Scientist: The target is a Nudix hydrolase domain-containing protein from candidate-phyla bacteria: MEHLLTIEEEDVDPGAKPVDPTGFGTREAARAIVLNKKGEVFLLNVSKCGYHKLPGGGVDEGEDISRALERELREEIGCQAEVTGEVGTIIEYRDQRRLKQTSYCYLAKQVGSEQTNALTEEEISEGFELVMAKNIAEAVNILEQDSPNNYEGRFIRLRDLHFLRTVQSSL

The starting nanobody, numbered sequentially: QVQLQESGGGLVQAGGSLRLSCAASGSISSNYGMGWYRQAPGKQREFVAISNHGSINLAGSVKGRFTISRDNAKNTVYLQMNSLEPEDTAVYYCNVYSDPADYWGQGTQVTVSA

A model of the two together, with the target as the first chain:
């Protein structure tokens, strides 16, 4: 899968002093740009933090990326999806967390009918809600207008905006 | 909602030890990052120690003197502070994060007298 971007602390906080990433914790995550039959894009509004994100999340211990993606989509957007392509990878160095995260992003289509999602307690507490963008261009505009109020949100906005723009530029 | 409560702060002489604890209310998974930050008067909050994803990281200024541990069954993180110096005087804040959630405690005062 093609590496698209590395996001560092100074990309979200100009003037941040770099931290040596040796010994950082590592996390892998699976994400998707999921389209329904109308070409609408599934987004999650993290309403308490002022931003939207692509569905997806961390790969659990003993879980492969495809299984993690399937689990996260069922939990967050309440549907199954068929992977139709690869978008790429983005690496984040979140220095405040001493974390290196690699996100693997896929292009996918909704399969079957929508079902009730099963948000985690953390997602409920952050005010997650499902939002449908009319197309990739609207999804890009939504994230461009976001103003995250937290550290992770500033990374997530840059990351997911880049994934969406990568797909947009290939249309 | 996750609420954090720090305890174990206090006044100690240089060279002494303290153990901070932070209990999280609510259900959090072992995949949460849990850590400690501190803020001295007139200074910005700075990183002290974190436990995330099987890794432990400490700020260079406390490496060899402080250790971090966690008990996931109790949703509790500990900071063992040995060989304390006056420069360690600060309010110590517990932090628990899970993408995208970010939770902070109210802080516990640590004062190290010369």
């Amino acid at each position: 899968m093609e590496h698209l971007l590395t996001i560092e602390e100074e990309d979200v906080d100009p003037g941040a002093k770099p931290v040596d990433p040796t010994g950082f914790g590592t996390r892998e995550a699976a994400r998707a740009i999921v389209l329904n039959k109308k070409g609408e894009v599934f987004l999650l509004n993290v309403s308490k933090c002022g931003y939207h994100k692509l569905p997806g999340g961390g790969v659990d211990e003993g879980e492969d990326i495809s299984r993690a993606l399937e689990r996260e989509l069922r939990e967050e957007i309440g549907c199954q999806a068929e992977v139709t392509g690869e978008v790429g990878t983005i690496i984040e160095y979140r220095d405040q967390r001493r974390l290196k995260q690699t996100s693997y992003c896929y292009l996918a289509k909704q399969v079957g009918s929508e079902q009730t999602n099963a948000l985690t307690e953390e997602e409920i507490s952050e005010g997650f809600e499902l939002v449908m963008a009319k197309n990739i261009a609207e999804a890009v505009n939504i994230l461009e207008q976001d103003s995250p109020n937290n550290y992770e949100g500033r990374f997530i906005r840059l990351r997911d905006l880049h994934f969406l723009r990568t797909v947009q530029s290939s249309l | 909602q996750v609420q954090l409560q720090e305890s174990g702060g206090g006044l100690v002489q240089a060279g002494g030890s303290l153990r901070l604890s932070c209990a999280a209310s609510g259900s959090i998974s072992s995949n949460y990052g849990m850590g400690w930050y501190r803020q001295a008067p007139g200074k910005q909050r700075e990183f002290v120690a974190i436990s995330n994803h099987g890794s432990i990281n400490l700020a260079g200024s406390v490496k060899g003197r402080f250790t971090i541990s966690r008990d996931n069954a109790k949703n509790t993180v500990y900071l063992q502070m040995n060989s304390l110096e006056p420069e360690d005087t600060a309010v110590y804040y517990c932090n628990v994060y899970s993408d995208p959630a970010d939770y902070w405690g109210q802080g516990t005062q640590v004062t190290v007298s010369a």

Colleague: All structures and binding effects here are computed rather than measured.

Scientist: If we introduce Asp99Pro in the binder's CDR3, should we expect improvement?

Colleague: Yes, improvement is expected. Asp99 forms salt bridges with target Arg27 and Arg94, whereas proline simply rests against Arg27. Binder His53 loses its contact with that arginine, while binder Tyr97 gains a hydrogen bond to target Glu152. That bond or a stiffer loop may outweigh the lost charge pairing. This becomes the baseline.

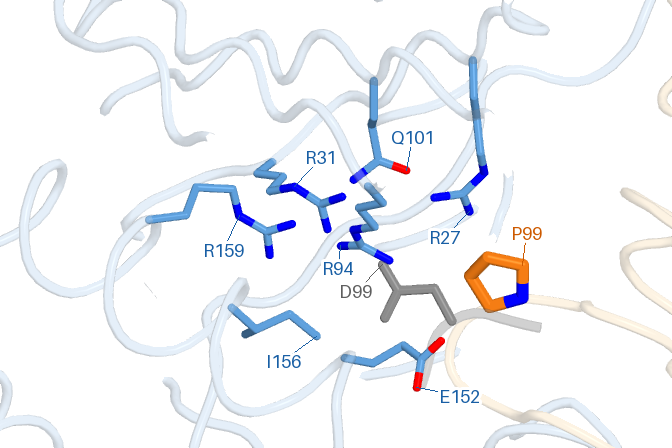
Asp99Pro near target Arg27, Arg94 and Glu152, with the old side chain gray, the new one orange and target residues blue. The close-ups each come from a single predicted structure, whose polar contacts are dashed; the description keeps to bonds found in a majority of the models.

Scientist: Would Asn95Ser + Ala101Asp in CDR3 make the binder better?

Colleague: Probably not; it looks worse. Ser95 hydrogen-bonds to target Arg97, which asparagine only grazes, and binder Asn52 gains a bond to target Arg98's backbone. But Asp101 mostly loses alanine's packing against target Glu122. Acid beside acid may be the cost, though the substitutions aren't separated.

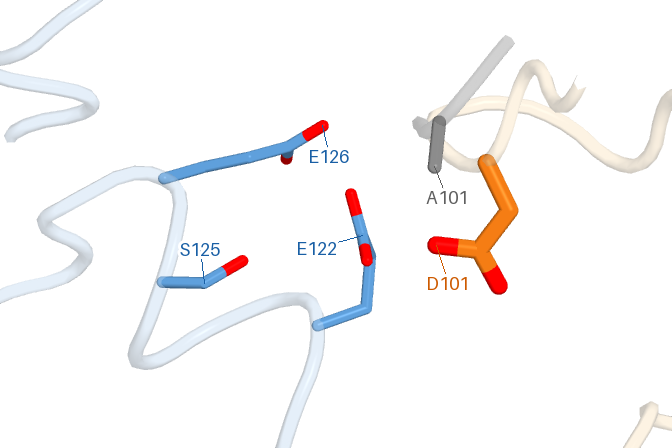
Ala101Asp near target Glu122, Ser125 and Glu126.

Scientist: Would it bind better or worse after Ser98Arg, also in CDR3?

Colleague: Worse, the prediction says. Serine has no consistent target contact, and arginine only brushes target Asp60 without forming a salt bridge. The contacts don't explain the decline.

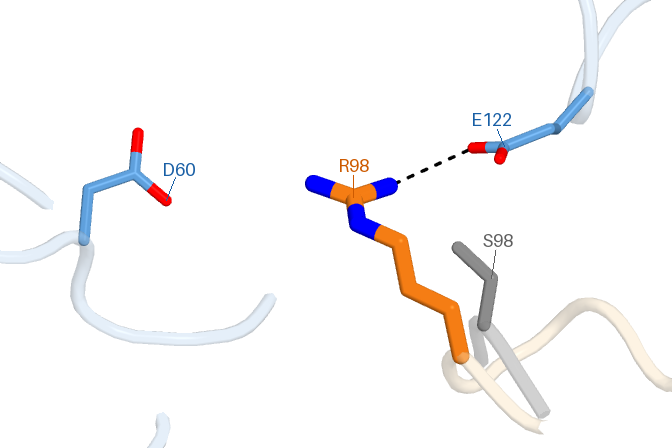
Ser98Arg near target Asp60 and Glu122.

Scientist: Should we expect improvement from Ser29Ala + Pro99Leu?

Colleague: No, expect a steep decline. Ser29, in CDR1, has no stable contact, while Pro99 lies against target Arg27. The variant can't be placed reliably on the target, so there are no new contacts to interpret.

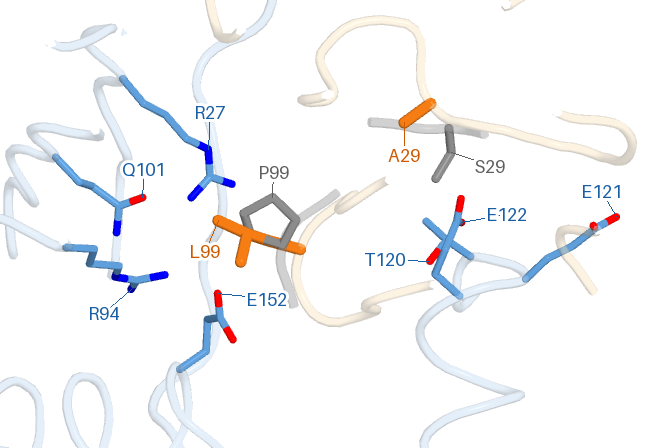
Ser29Ala + Pro99Leu with target Arg27, Arg94, Glu122 and Glu152.

Scientist: Would Tyr97Ile in CDR3 help?

Colleague: Probably not; it looks far worse. The tyrosine hydrogen-bonds to target Arg94 and Glu152 and packs against target Arg97, Leu99 and Glu152. With isoleucine, the binder adopts a different pose, where that residue meets target Leu158. A branched aliphatic chain apparently can't replace the flat ring.

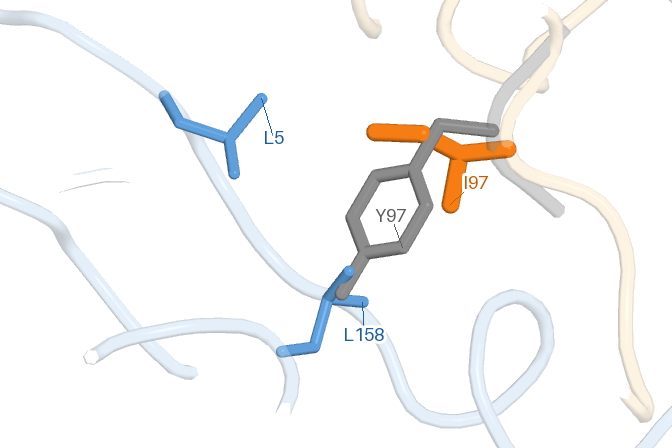
Tyr97Ile near target Leu5 and Leu158, with the old binder laid onto the new pose.

Scientist: Better or worse after Asn95Ser + Asp102Glu in CDR3?

Colleague: Neither, predicted binding is similar. Ser95 again hydrogen-bonds to target Arg97. Glu102 keeps aspartate's salt bridge to that arginine and adds packing, but remains near the like charge of target Glu152. Either acid seems to serve, and the baseline stays.

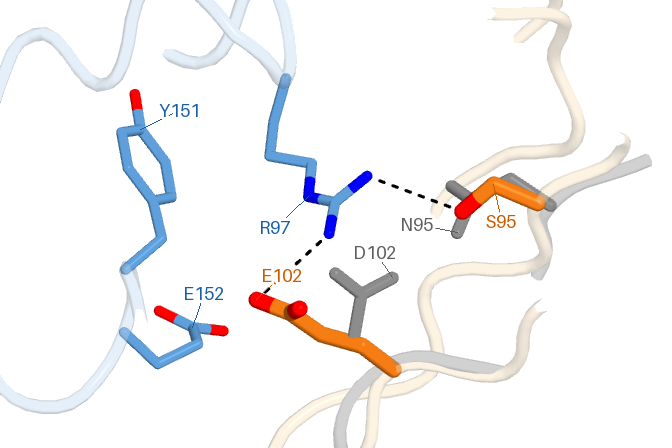
Asn95Ser + Asp102Glu near target Arg97, Tyr151 and Glu152.

Scientist: If we introduce Tyr97Phe + Pro100Thr in CDR3, should the binder improve?

Colleague: Yes, improvement is predicted. The pose shifts, and Phe97 stays against target Arg97 while giving up tyrosine's other contacts, including its hydrogen bonds. Where Pro100 leans on target Phe128, threonine packs against target Cys49 and Glu126 and hydrogen-bonds to the latter. Binder His53 now meets target Arg27 and Leu99, and binder Pro99 trades Arg27 for a backbone bond to target Asn150.

The ring seems to matter more than its hydroxyl, but neither substitution can take sole credit. Both enter the baseline.

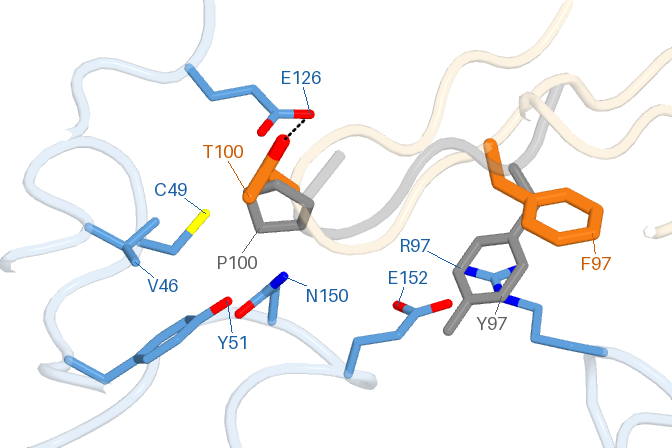
Tyr97Phe + Pro100Thr near target Cys49, Arg97 and Glu126, with the old binder laid onto the new pose.

Scientist: Would His53Phe in CDR2 make it better?

Colleague: Probably not; it looks worse. Both rings pack against the target's strand residues Arg27 and Leu99, so the contacts give no clear reason. Histidine's smaller, polar ring may suit this partly charged spot.

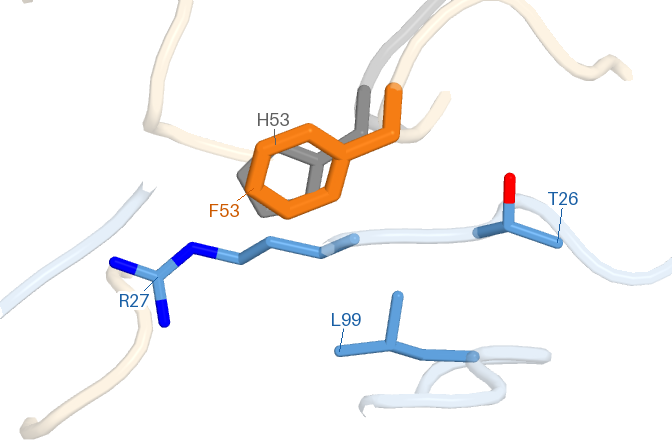
His53Phe near target Thr26, Arg27 and Leu99.

Scientist: Better or worse after Ser29Val + Thr100Asn?

Colleague: Much worse, by prediction. Position 29 only skims target Glu122 either way. Asn100 keeps its hold on target Glu126, adds a hydrogen bond to target Tyr51, and packs against target Phe128 instead of Cys49. Threonine's shape may fit better, but valine could also be responsible.

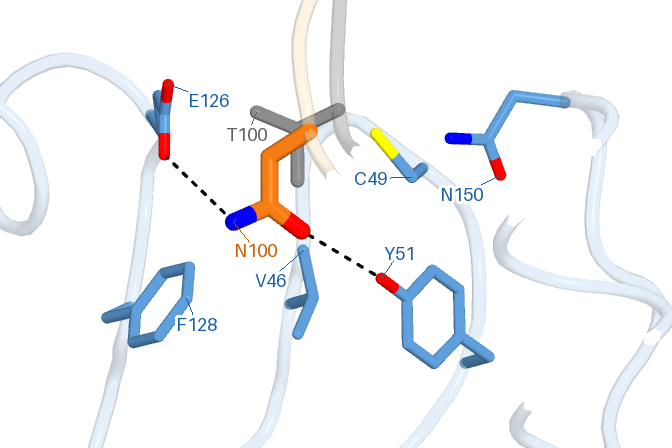
Thr100Asn near target Cys49, Tyr51, Glu126 and Phe128.

Scientist: Should we expect improvement from His53Tyr?

Colleague: No, expect a large decline. Tyrosine keeps histidine's contacts with target Arg27 and Leu99, but CDR3's contacts rearrange. Binder Pro99 leaves target Asn150 and Glu152 for Arg27, and binder Thr100 loses target Cys49. New hydrogen bonds, from binder Asn95 to target Arg97 and binder Ser98 to target Glu126, apparently don't compensate. As with phenylalanine, the ring may be too large.

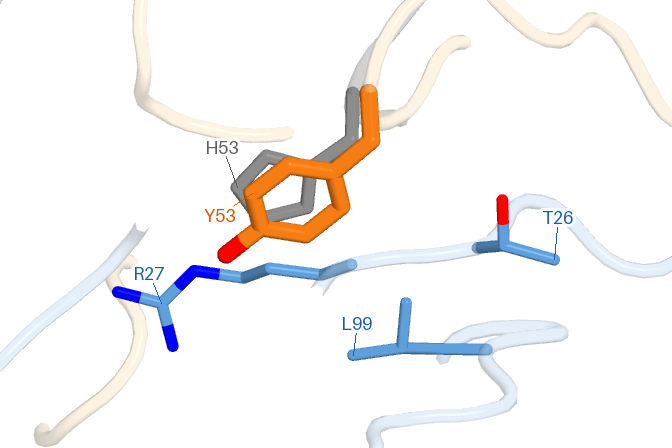
His53Tyr near target Thr26, Arg27 and Leu99.

Scientist: Would Pro99Asp, restoring the original residue, make it better?

Colleague: Probably, yes. Aspartate keeps proline's backbone bond to target Asn150 and its packing against target Glu152, and adds a salt bridge with target Arg94. That seemingly outweighs the nearby negative charge of Glu152. Proline is favored before the pose shift and aspartate after it, so the preference appears to depend on the surrounding loop. This becomes the baseline.

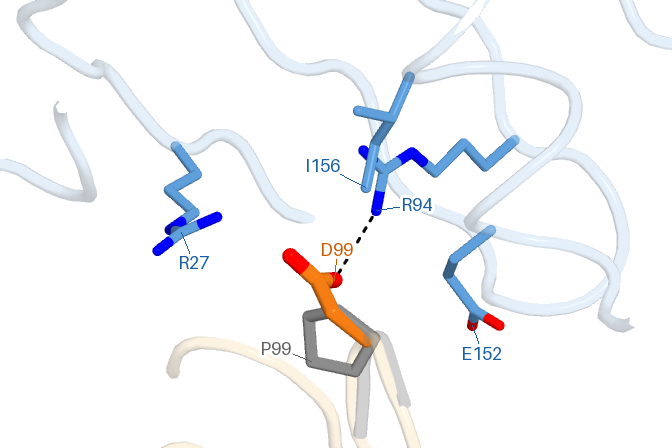
Pro99Asp near target Arg27, Arg94 and Glu152.

Scientist: Better or worse after Asn52Ser + Asp102Arg?

Colleague: Far worse, according to the prediction. Asn52, in CDR2, hydrogen-bonds to the backbone of target Arg97, and Asp102 pairs with its charge. The variant has no trustworthy pose. Replacing both, with a positive charge now facing arginine, plausibly undoes that anchor.

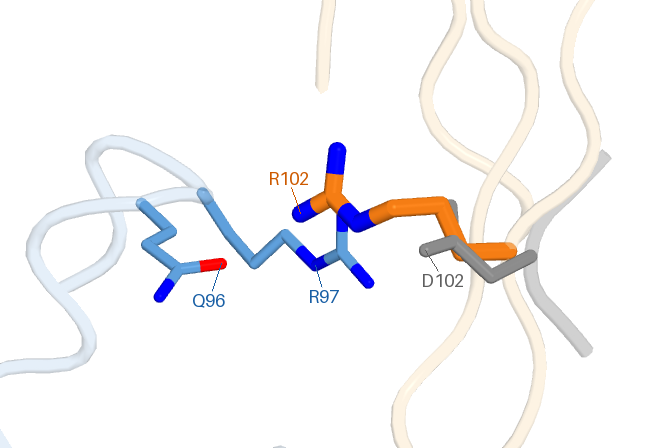
Asp102Arg near target Gln96 and Arg97, with the variant laid onto the earlier pose.

Scientist: If we introduce Ser55Trp + Asn57His in CDR2, should we expect improvement?

Colleague: No, expect a decline. Ser55 lightly touches target Gly23 through Thr26, whereas tryptophan packs against target Gly25, Arg98 and Leu99. His57 keeps asparagine's bond to target Gly23's backbone and its Arg98 contact. However, binder Asn52 loses its bond to target Arg97, and binder His53 loses target Leu99. The added bulk may displace these neighbors.

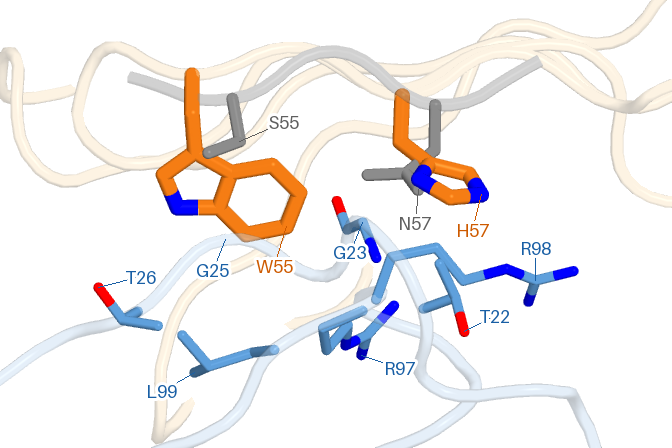
Ser55Trp + Asn57His near target Gly23, Gly25, Arg98 and Leu99.

Scientist: Would Asn52Trp make it better?

Colleague: Probably not; it looks much worse. Tryptophan packs against target Arg97 and Leu99 but forfeits asparagine's bond to the Arg97 backbone. Binder Ile50 loses target Arg98, and binder His53 loses target Leu99. Binder Ser29, Tyr32 and Tyr37 gain hydrogen bonds, yet these seem a poor exchange for CDR2's fit.

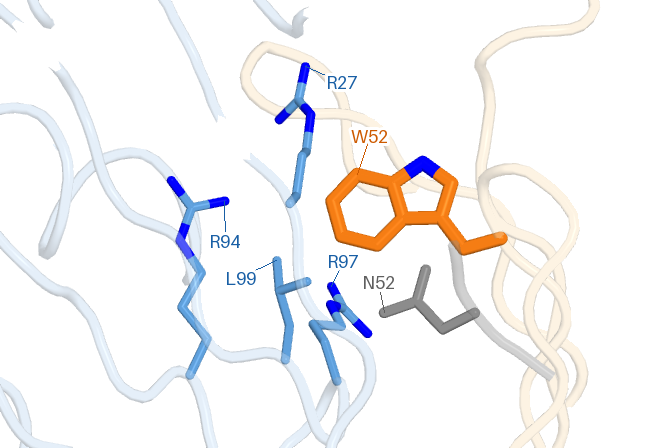
Asn52Trp near target Arg27, Arg94, Arg97 and Leu99.

Scientist: Better or worse after Thr100Val?

Colleague: Worse, as modelled. In this baseline, threonine packs against target Cys49 and Glu126 and hydrogen-bonds to target Glu122. Valine, lacking the hydroxyl, packs against target Lys53, Glu126, Phe128 and Ile156, with backbone bonds to target Tyr51 and Asn150. CDR1 gains contacts, but binder Asp99 loses target Asn150 and Glu152. The hydroxyl may help position the loop.

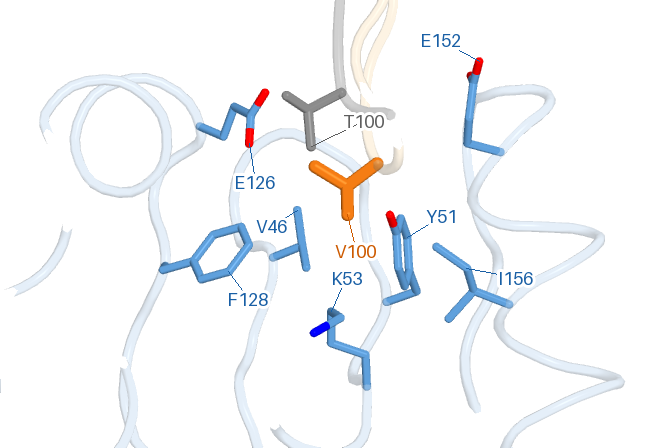
Thr100Val near target Tyr51, Lys53, Glu126, Phe128 and Ile156.

Scientist: Should we expect improvement from Ser27Gln in CDR1?

Colleague: No, expect no meaningful change. Serine just reaches target Glu121, and glutamine just reaches target Glu122, so the position seems peripheral. The baseline stays.

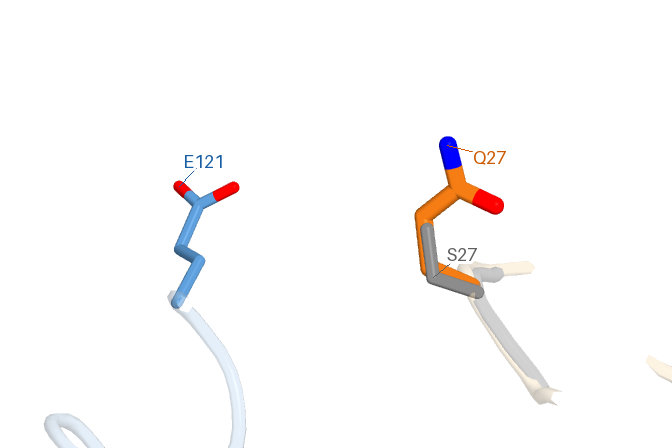
Ser27Gln near target Glu121.

Scientist: Which design is best overall?

Colleague: The one carrying Tyr97Phe + Pro100Thr, with Asp99 restored. It is predicted to bind far better than the start, with a confidently modelled interface: QVQLQESGGGLVQAGGSLRLSCAASGSISSNYGMGWYRQAPGKQREFVAISNHGSINLAGSVKGRFTISRDNAKNTVYLQMNSLEPEDTAVYYCNVFSDTADYWGQGTQVTVSA

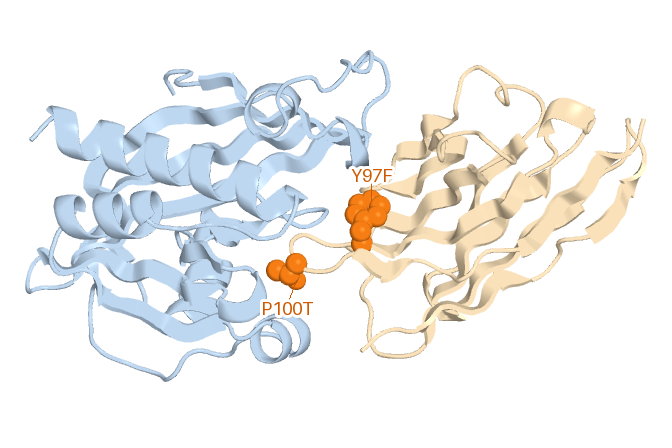
The final complex, with the target pale blue, the binder pale orange and side chains differing from the start as orange spheres.

Scientist: What does this target want from a binder?

Colleague: The predictions favor surrounding target Arg97 with an aromatic ring at binder position 97, an acid at 102 and Asn52 bonding to its backbone. Alongside, binder Tyr37 bonds to target Gln96's backbone, and binder Phe47, Ile50 and Asn57 pack against target Arg98. They also favor compact His53 against target Arg27 and Leu99, Thr100 by the target's Glu122 and Glu126, and, in this pose, Asp99 paired with target Arg94.

They disfavor extra bulk in CDR2, isoleucine at binder position 97 and arginine at 98, and possibly an acid at 101 or a positive charge at 102. New contacts tend not to help when they displace established ones.